# Refining a nanobody against a NinX family phage protein

The target is a NinX family phage protein from Paraburkholderia: MYVDELKGAWLDYWVGRAEGDSNLKMPLESAPDRKYSSDAALAKPIIDRQRIYIGSICDAELGNQSIACIGETDGRHLPLSADCFCLGDTDLEAAMRCYVYRTYGPDVA

The starting binder is a nanobody: QVQLVESGGGLVQAGGSLRLSCTASGRTFSLSNMAWFRQAPGKEREFLATVILRYGLAYYMDSVKGRFTISRDKGKNTVYLQMDSLKPEDTAVYYCTAHEGYRDGLKYWGQGTQVTVSS

The two are predicted to dock like this:
């Protein structure tokens, strides 16, 4: 499953795995307890710890999207020489995809 | 090992246009983005624009938005920088870069190509 296809319960599941959450279940019948991709209180510590930058873009083909990446801390603007670029429909979706990408790469089996 | 070769620099009058190109060769499968920087005499390097290869998505600094366009030739691992409405302050050495987007990935720099805009 590619990271840029992850959303909702599956994205929350893979973030939970990266966080080392206990008793984590595949979201076949029920969503994970921690909804990282929609709960800012859960996502913000991850965003801060991983130094995830979040911005927005407007592209002729992709439309309006949130973009996240991981970069250096000594800049005052988006560090576009950074890595782990991920798009999302929301800031939290993009940021949590970015965390999963950094942790596991672009494809989670 | 990735090698970057820039071309297309030169002398142009103010208001003119140039198109720079950069071709990546070698082990290019892991590249995440390719970008353009420049360095004017006596100044630090300045990021200009990037294309994120997985999405084909371009992102620009405000200083060049609307005048410069980054694009790619997907089949050749080549990116271009189209520079329009050039001004004398655009005079600089222009560098192509490429970055492996996965954790601890390498960043590669070309040797640069000179652009000189005469008034």
């Amino acid at each position: 499953m590619y990271v840029d296809e992850l959303k909702g319960a599956w994205l929350d599941y893979w973030v939970g795995r990266a966080e080392g959450d206990s008793n984590l279940k595949m979201p076949l019948e029920s969503a994970p307890d921690r909804k990282y991709s929609s709960d800012a209180a859960l996502a913000k510590p991850i965003i801060d710890r991983q130094r995830i930058y979040i911005g927005s873009i407007c592209d002729a083909e992709l439309g309006n999207q949130s973009i996240a990446c991981i970069g250096e801390t000594d800049g005052r603007h988006l560090p576009l020489s950074a890595d782990c670029f991920c798009l999302g429909d929301t800031d939290l979706e993009a940021a949590m995809r970015c965390y999963v990408y950094r942790t596991y790469g672009p494809d989670v089996a | 090992q990735v090698q970057l070769v820039e071309s297309g620099g030169g002398l142009v009058q103010a208001g003119g246009s140039l198109r720079l190109s950069c071709t990546a060769s070698g082990r290019t499968f892991s590249l995440s983005n390719m970008a353009w920087f420049r360095q004017a005499p006596g100044k630090e390097r300045e990021f200009l624009a990037t294309v994120i290869l997985r999405y084909g998505l371009a992102y620009y600094m405000d200083s060049v938005k609307g005048r410069f366009t980054i694009s790619r030739d997907k089949g050749k691992n080549t990116v271009y920088l189209q520079m329009d409405s050039l001004k004398p302050e655009d005079t600089a050495v222009y560098y192509c870069t490429a970055h492996e987007g996965y954790r601890d990935g390498l960043k590669y720099w070309g040797q640069g190509t000179q652009v000189t805009v005469s008034s």

The site centres on a target loop from Arg76 to Phe85, with hydrophobic Ile57 and Leu87 on nearby strands and Asp4 and Tyr101 in helices. Initially, the binder's CDR2 loop covers target Ile57, Phe85 and Leu87, while its CDR3 reaches Ser81 and Asp83.

All structures and effects described here are computational predictions, not measurements. Each step changes the template, meaning the best design so far, and numbering is sequential along each chain.

## 1. Position 55

Changing binder tyrosine 55 to glutamine decreases predicted affinity. The tyrosine rests against target Asp4, Cys86 and Leu87, whereas the variant cannot be placed reliably. A polar amide may be a poor partner for this partly hydrophobic patch. Tyrosine stays.

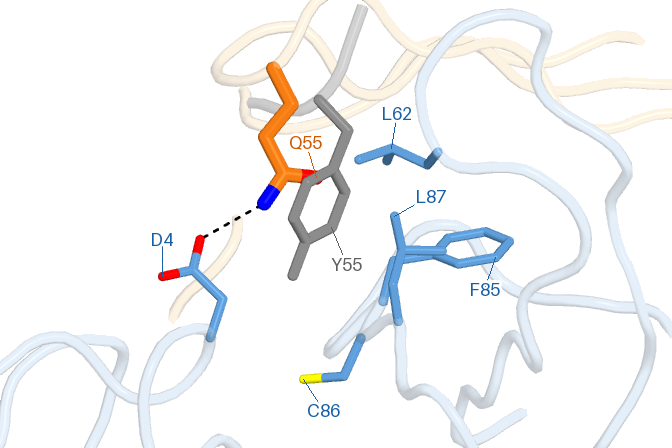
Tyrosine 55 (gray) to glutamine (orange), with target residues including Asp4, Cys86 and Leu87 in blue. The close-ups each come from a single predicted structure, whose polar contacts are dashed; the discussion ignores those that don't recur across predictions.

## 2. Position 103

Arginine 103 to glycine, in CDR3, has a positive predicted effect and enters the template. The arginine only grazes target Arg102; glycine lightly touches that residue, Asp83 and Cys84. Removing a positive charge beside another plausibly relieves repulsion. Binder Tyr102 also gains contact with target Pro106, although binder Phe47 leaves target Leu80.

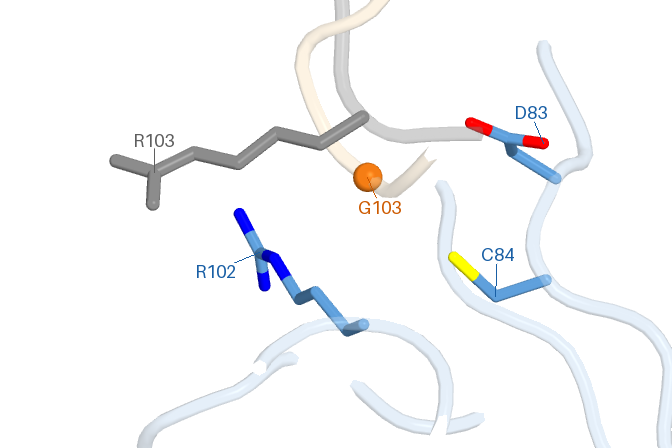
Arginine 103 to glycine, with target Asp83, Cys84 and Arg102.

## 3. Positions 50, 52 and 54

CDR2 takes three changes: threonine 50 to isoleucine, isoleucine 52 to leucine and arginine 54 to lysine. Predicted affinity decreases, so the template stands. Positions 50 and 52 still meet target Phe85. Lysine keeps the salt bridge to target Asp4 but loses arginine's hydrogen bonds to target Tyr101 and the Phe85 backbone, suggesting that charge is only part of arginine's contribution.

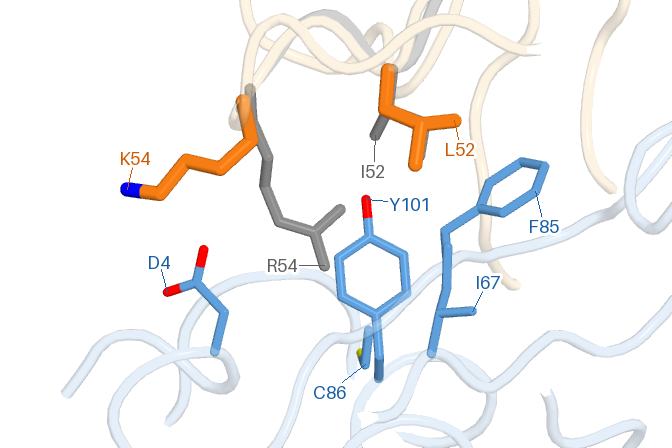
Arginine 54 to lysine and isoleucine 52 to leucine, with target Asp4, Phe85 and Tyr101.

## 4. Positions 52, 104 and 107

Isoleucine 52 to alanine, aspartate 104 to lysine and lysine 107 to threonine together have a strongly negative predicted effect and are dropped. The old residues respectively contact target Phe85, form a salt bridge with Arg102 and hydrogen-bond to Ser81. No dependable pose emerges, but lost hydrophobic bulk and a reversed charge could both contribute.

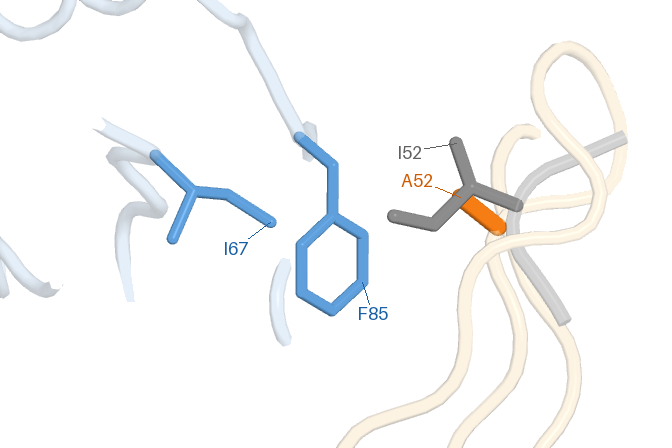
Isoleucine 52 to alanine, with target Ile67 and Phe85.

## 5. Positions 52, 57 and 59

With isoleucine 52 to valine, leucine 57 to methionine and tyrosine 59 to methionine, predicted affinity decreases. Valine still reaches target Phe85. Met57 exchanges target Asp59 and Leu87 for Ile67, and Met59 exchanges target Ile57 for Phe85. The flexible methionines may fit the strands less snugly. None of these changes is kept.

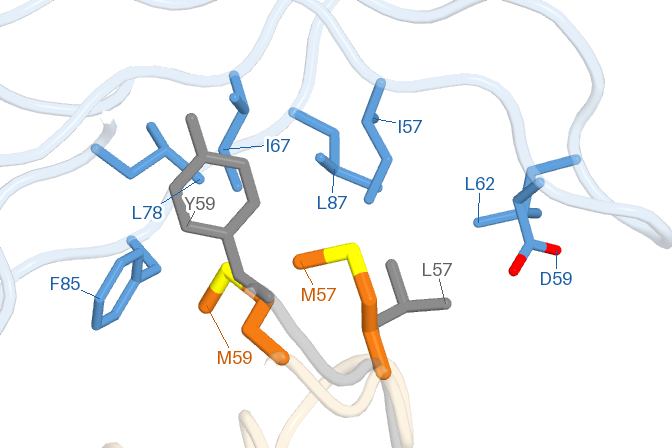
Leucine 57 and tyrosine 59 to methionine, with target Ile57, Ile67, Leu78 and Leu87.

## 6. Positions 30, 56 and 99

This step combines serine 30 to aspartate, glycine 56 to asparagine and histidine 99 to tyrosine. The predicted effect is positive, and all are carried forward. Positions 30 and 56 have no lasting target contact before or after. Tyr99 keeps histidine's packing against target Asp83 and adds a hydrogen bond to it. That may help, though new hydrogen bonds also form elsewhere and no change is tested alone.

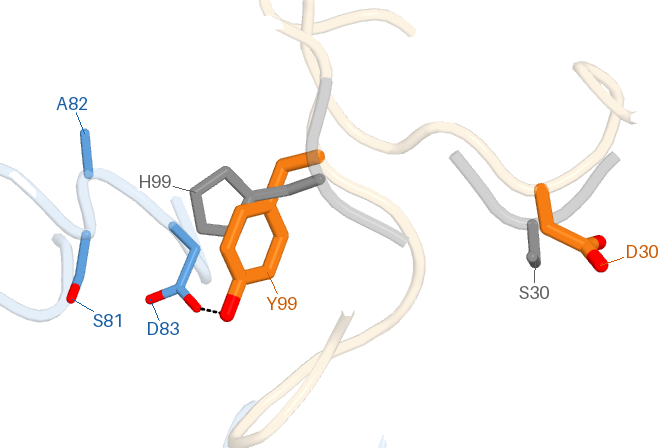
Histidine 99 to tyrosine and serine 30 to aspartate, with target Ser81, Ala82 and Asp83.

## 7. Position 101

Glycine 101 to lysine, in CDR3, sharply decreases predicted affinity and is set aside. Glycine has no stable target contact, and lysine merely brushes target Cys84 and Tyr101. Meanwhile, binder Tyr59 loses target Tyr53 and Ile67, and binder Tyr102 loses target Tyr104. In this template, the long side chain seems to disturb the interface without finding a partner.

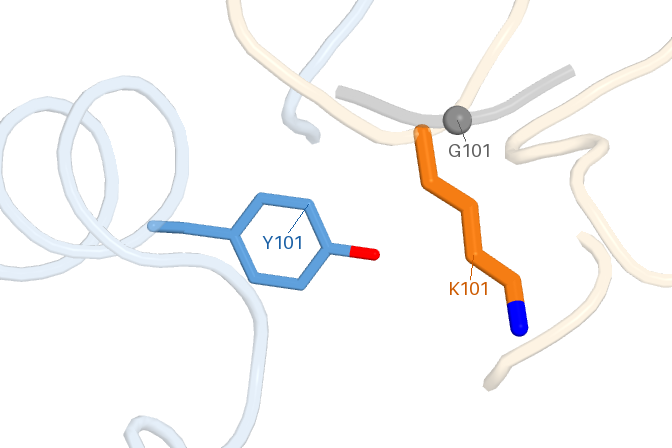
Glycine 101 to lysine, with target Tyr101.

## 8. Positions 55, 57 and 104

For tyrosine 55 to isoleucine, leucine 57 to isoleucine and aspartate 104 to arginine, the predicted effect is negative, leaving the template as it is. Position 55 still packs against target Leu87 but gives up hydrogen bonds to its backbone and to Asp4, a possible cost. Position 57 loses target Leu62, and position 104 loses its faint contact with target Arg102.

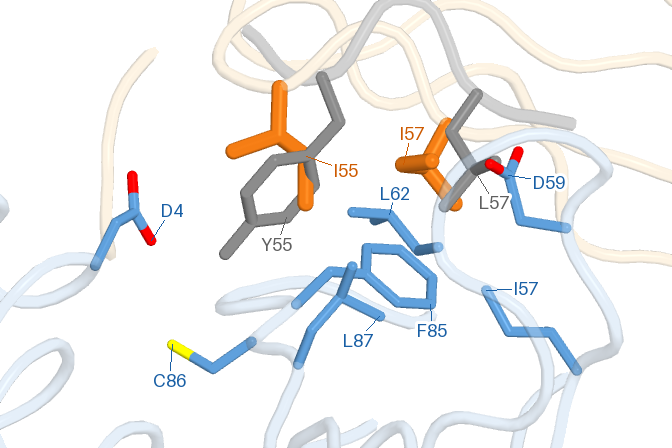
Tyrosine 55 and leucine 57 to isoleucine, with target Asp4, Ile57, Leu62 and Leu87.

## 9. Positions 55, 57 and 101

Tyrosine 55 to isoleucine and leucine 57 to isoleucine now accompany glycine 101 to lysine. Predicted affinity increases, making this the template.

The pose shifts. Binder Ile55 lacks tyrosine's hydrogen bonds but lies against target Phe85 and Leu87, binder Ile57 retains target Ile57 and Leu87, and Lys101 reaches target Asp83. Binder Asn33 and Thr50 leave target Phe85, while binder Asn33 and Phe47 engage target Leu80. Each change appeared in a losing step, so the benefit probably depends on their combination and the altered seating.

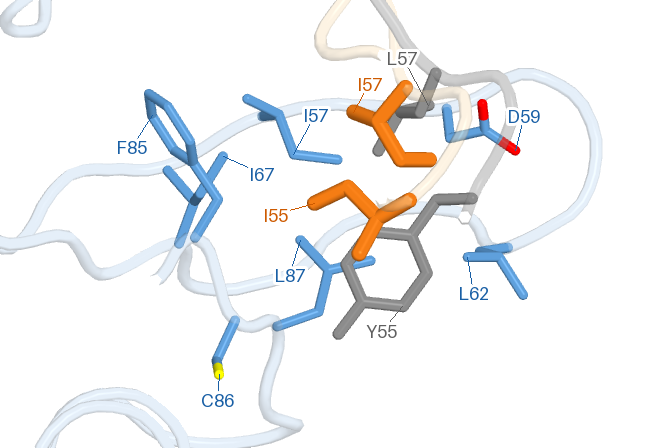
Tyrosine 55 and leucine 57 to isoleucine, with target Ile57, Phe85 and Leu87.

## 10. Positions 50, 54 and 101

Next come threonine 50 to methionine, arginine 54 to leucine and lysine 101 to phenylalanine. The predicted effect is strongly negative, and they are discarded. In the template, Thr50 touches target Leu80, Arg54 pairs with target Asp4, and Lys101 lies against target Asp83. The variant's pose is uncertain, but replacing positive charges with hydrophobic groups beside two aspartates is a plausible liability.

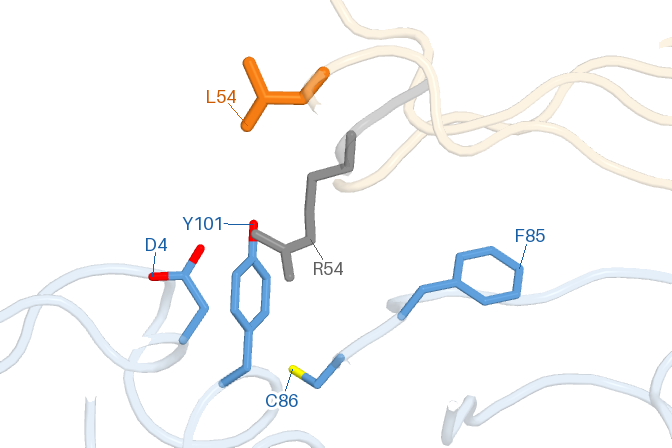
Arginine 54 to leucine, with target Asp4, Phe85 and Tyr101.

## 11. Position 107

Changing lysine 107 to glutamate increases predicted affinity, and the template adopts it. In the current pose, neither side chain at this CDR3 position holds a steady contact with the target, so the contacts do not explain the gain.

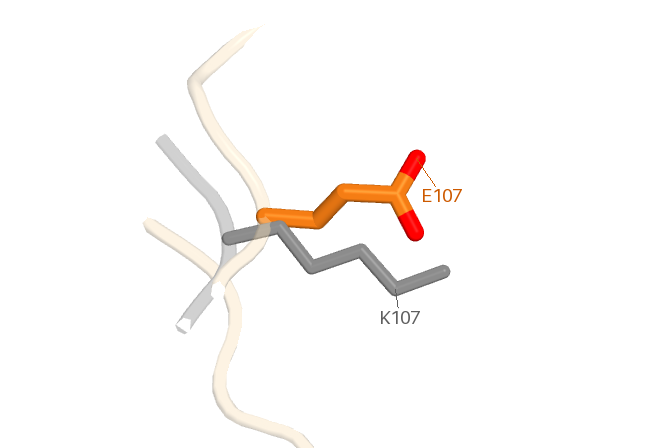
Lysine 107 to glutamate, with no target residue near enough to show.

## 12. Positions 99, 101 and 104

Within CDR3, tyrosine 99 to asparagine, lysine 101 to glycine and aspartate 104 to arginine greatly decrease predicted affinity. Tyr99's packing against target Leu80 and Ser81, and Lys101's against target Asp83, give way to glancing contacts; Arg104 only skims Asp83. The binder shifts, and its Ser32 and Asn33 lose hydrogen bonds to the target Leu80 backbone. A looser hold on this loop may explain the result. The template is retained.

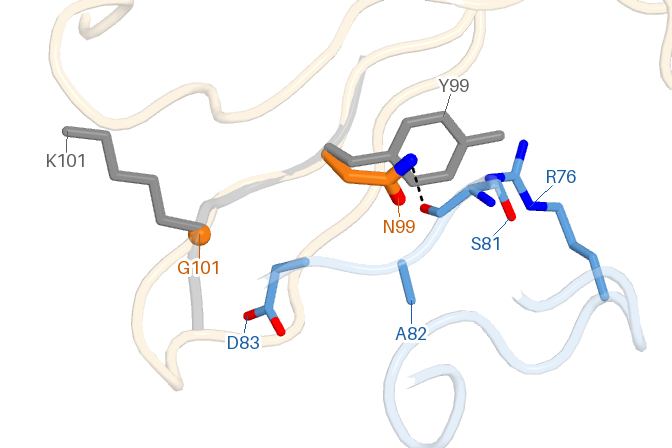
Tyrosine 99 to asparagine and lysine 101 to glycine near target Ser81, Ala82 and Asp83, with the old binder laid onto the new pose.

## 13. Position 59

Tyrosine 59 to histidine leaves predicted affinity about the same and is not adopted. The smaller ring keeps target Ile57 and Leu78 but loses His77, while binder Glu44 gains a salt bridge to target Arg76. These differences may offset each other.

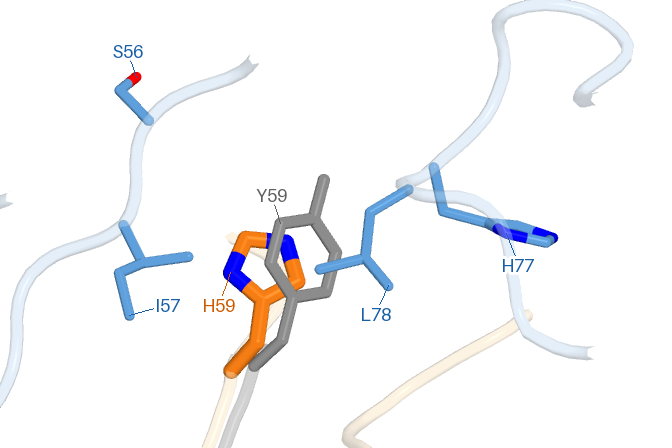
Tyrosine 59 to histidine, with target Ile57, His77 and Leu78.

## 14. Positions 55, 105 and 106

Isoleucine 55 to glutamine, glycine 105 to alanine and leucine 106 to phenylalanine have a large negative predicted effect and are rejected. Gln55 keeps target Leu87 and adds Asp4, position 105 loses a light touch on target Ser81, and position 106 still has no stable partner. The binder adopts a different pose, so these local contacts cannot assign blame.

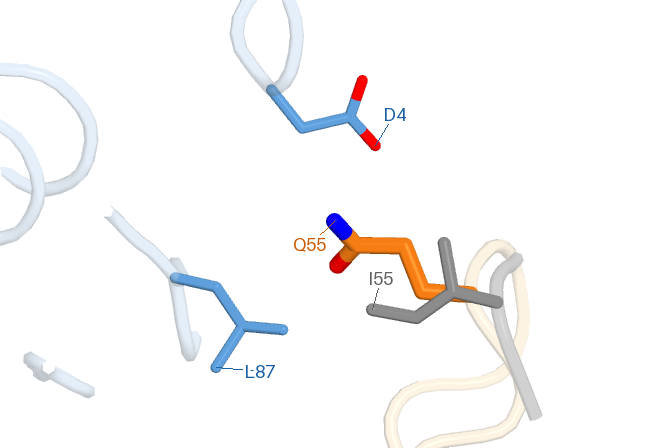
Isoleucine 55 to glutamine near target Asp4 and Leu87, with the old binder laid onto the new pose.

## 15. Position 105

With glycine 105 to asparagine, predicted affinity decreases, so glycine remains. Both residues scarcely reach target Ser81, leaving the loss unexplained by contacts. CDR3 may benefit from glycine's backbone freedom here.

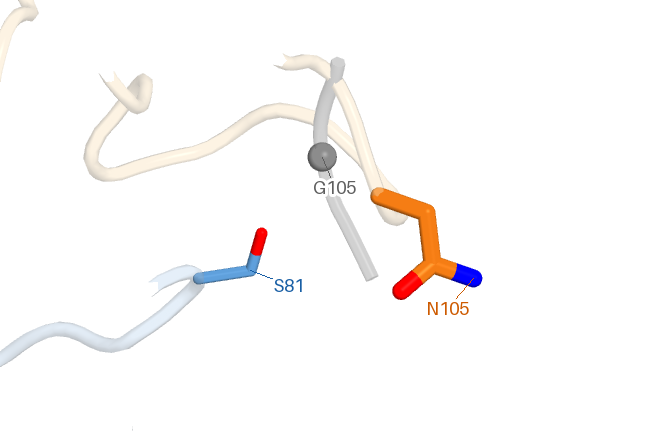
Glycine 105 to asparagine, with target Ser81.

## 16. Positions 32, 50 and 103

Serine 32 to tyrosine, threonine 50 to proline and glycine 103 to leucine decrease predicted affinity steeply and are not kept. In the template, Ser32 hydrogen-bonds to the target backbone at Leu80 and Ala82, Thr50 contacts Leu80, and Gly103 has no steady partner. No trustworthy pose results. Tyrosine might crowd the target loop, and proline might distort the binder's backbone.

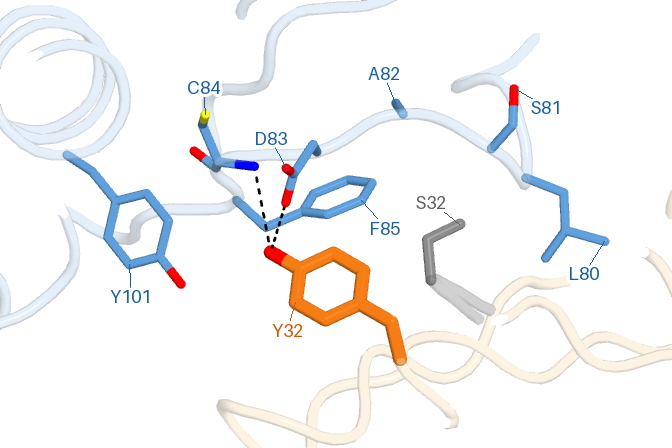
Serine 32 to tyrosine, with target Leu80 through Phe85.

## What the predictions favor

The best design is the template from step 11: QVQLVESGGGLVQAGGSLRLSCTASGRTFDLSNMAWFRQAPGKEREFLATVILRINIAYYMDSVKGRFTISRDKGKNTVYLQMDSLKPEDTAVYYCTAYEKYGDGLEYWGQGTQVTVSS

Its predicted affinity is far above the start's, and its interface is modelled with confidence. Its new residues are Asp30, Ile55, Asn56, Ile57, Tyr99, Lys101, Gly103 and Glu107.

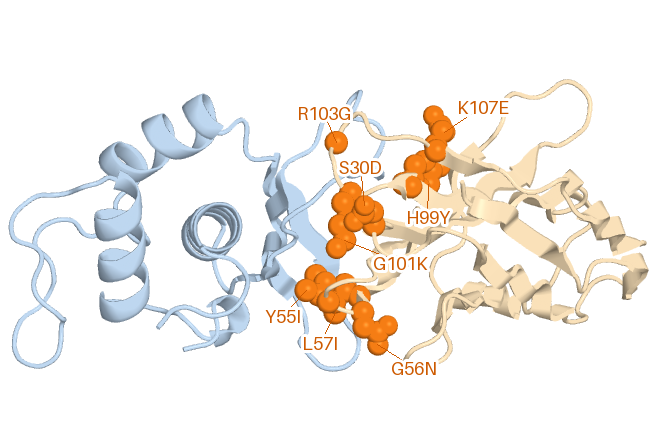
The final complex, with the target pale blue, the binder pale orange and changed side chains as orange spheres.

The predictions favor a binder that surrounds target Leu80. Binder Phe37, Phe47, Thr50 and Tyr99 pack against it, while small, polar Ser32 and Asn33 bond to its backbone. In CDR2, they favor isoleucine at 52 against target Phe85, an aromatic ring at 59 against target Ile57 and Leu78, and arginine at 54 to link target Asp4 with the Phe85 backbone. Isoleucines at 55 and 57, covering target Leu87, are favored as a set with Lys101 beside target Asp83. At the margins, glycine is preferred to arginine at 103, and glutamate to lysine at 107.

The predictions disfavor glutamine at 55, replacing Gly105, and adding Lys101 on its own. Every step that replaces binder Ile52, Arg54 or Asp104 also fares worse, although always alongside other changes, so their individual importance remains an inference.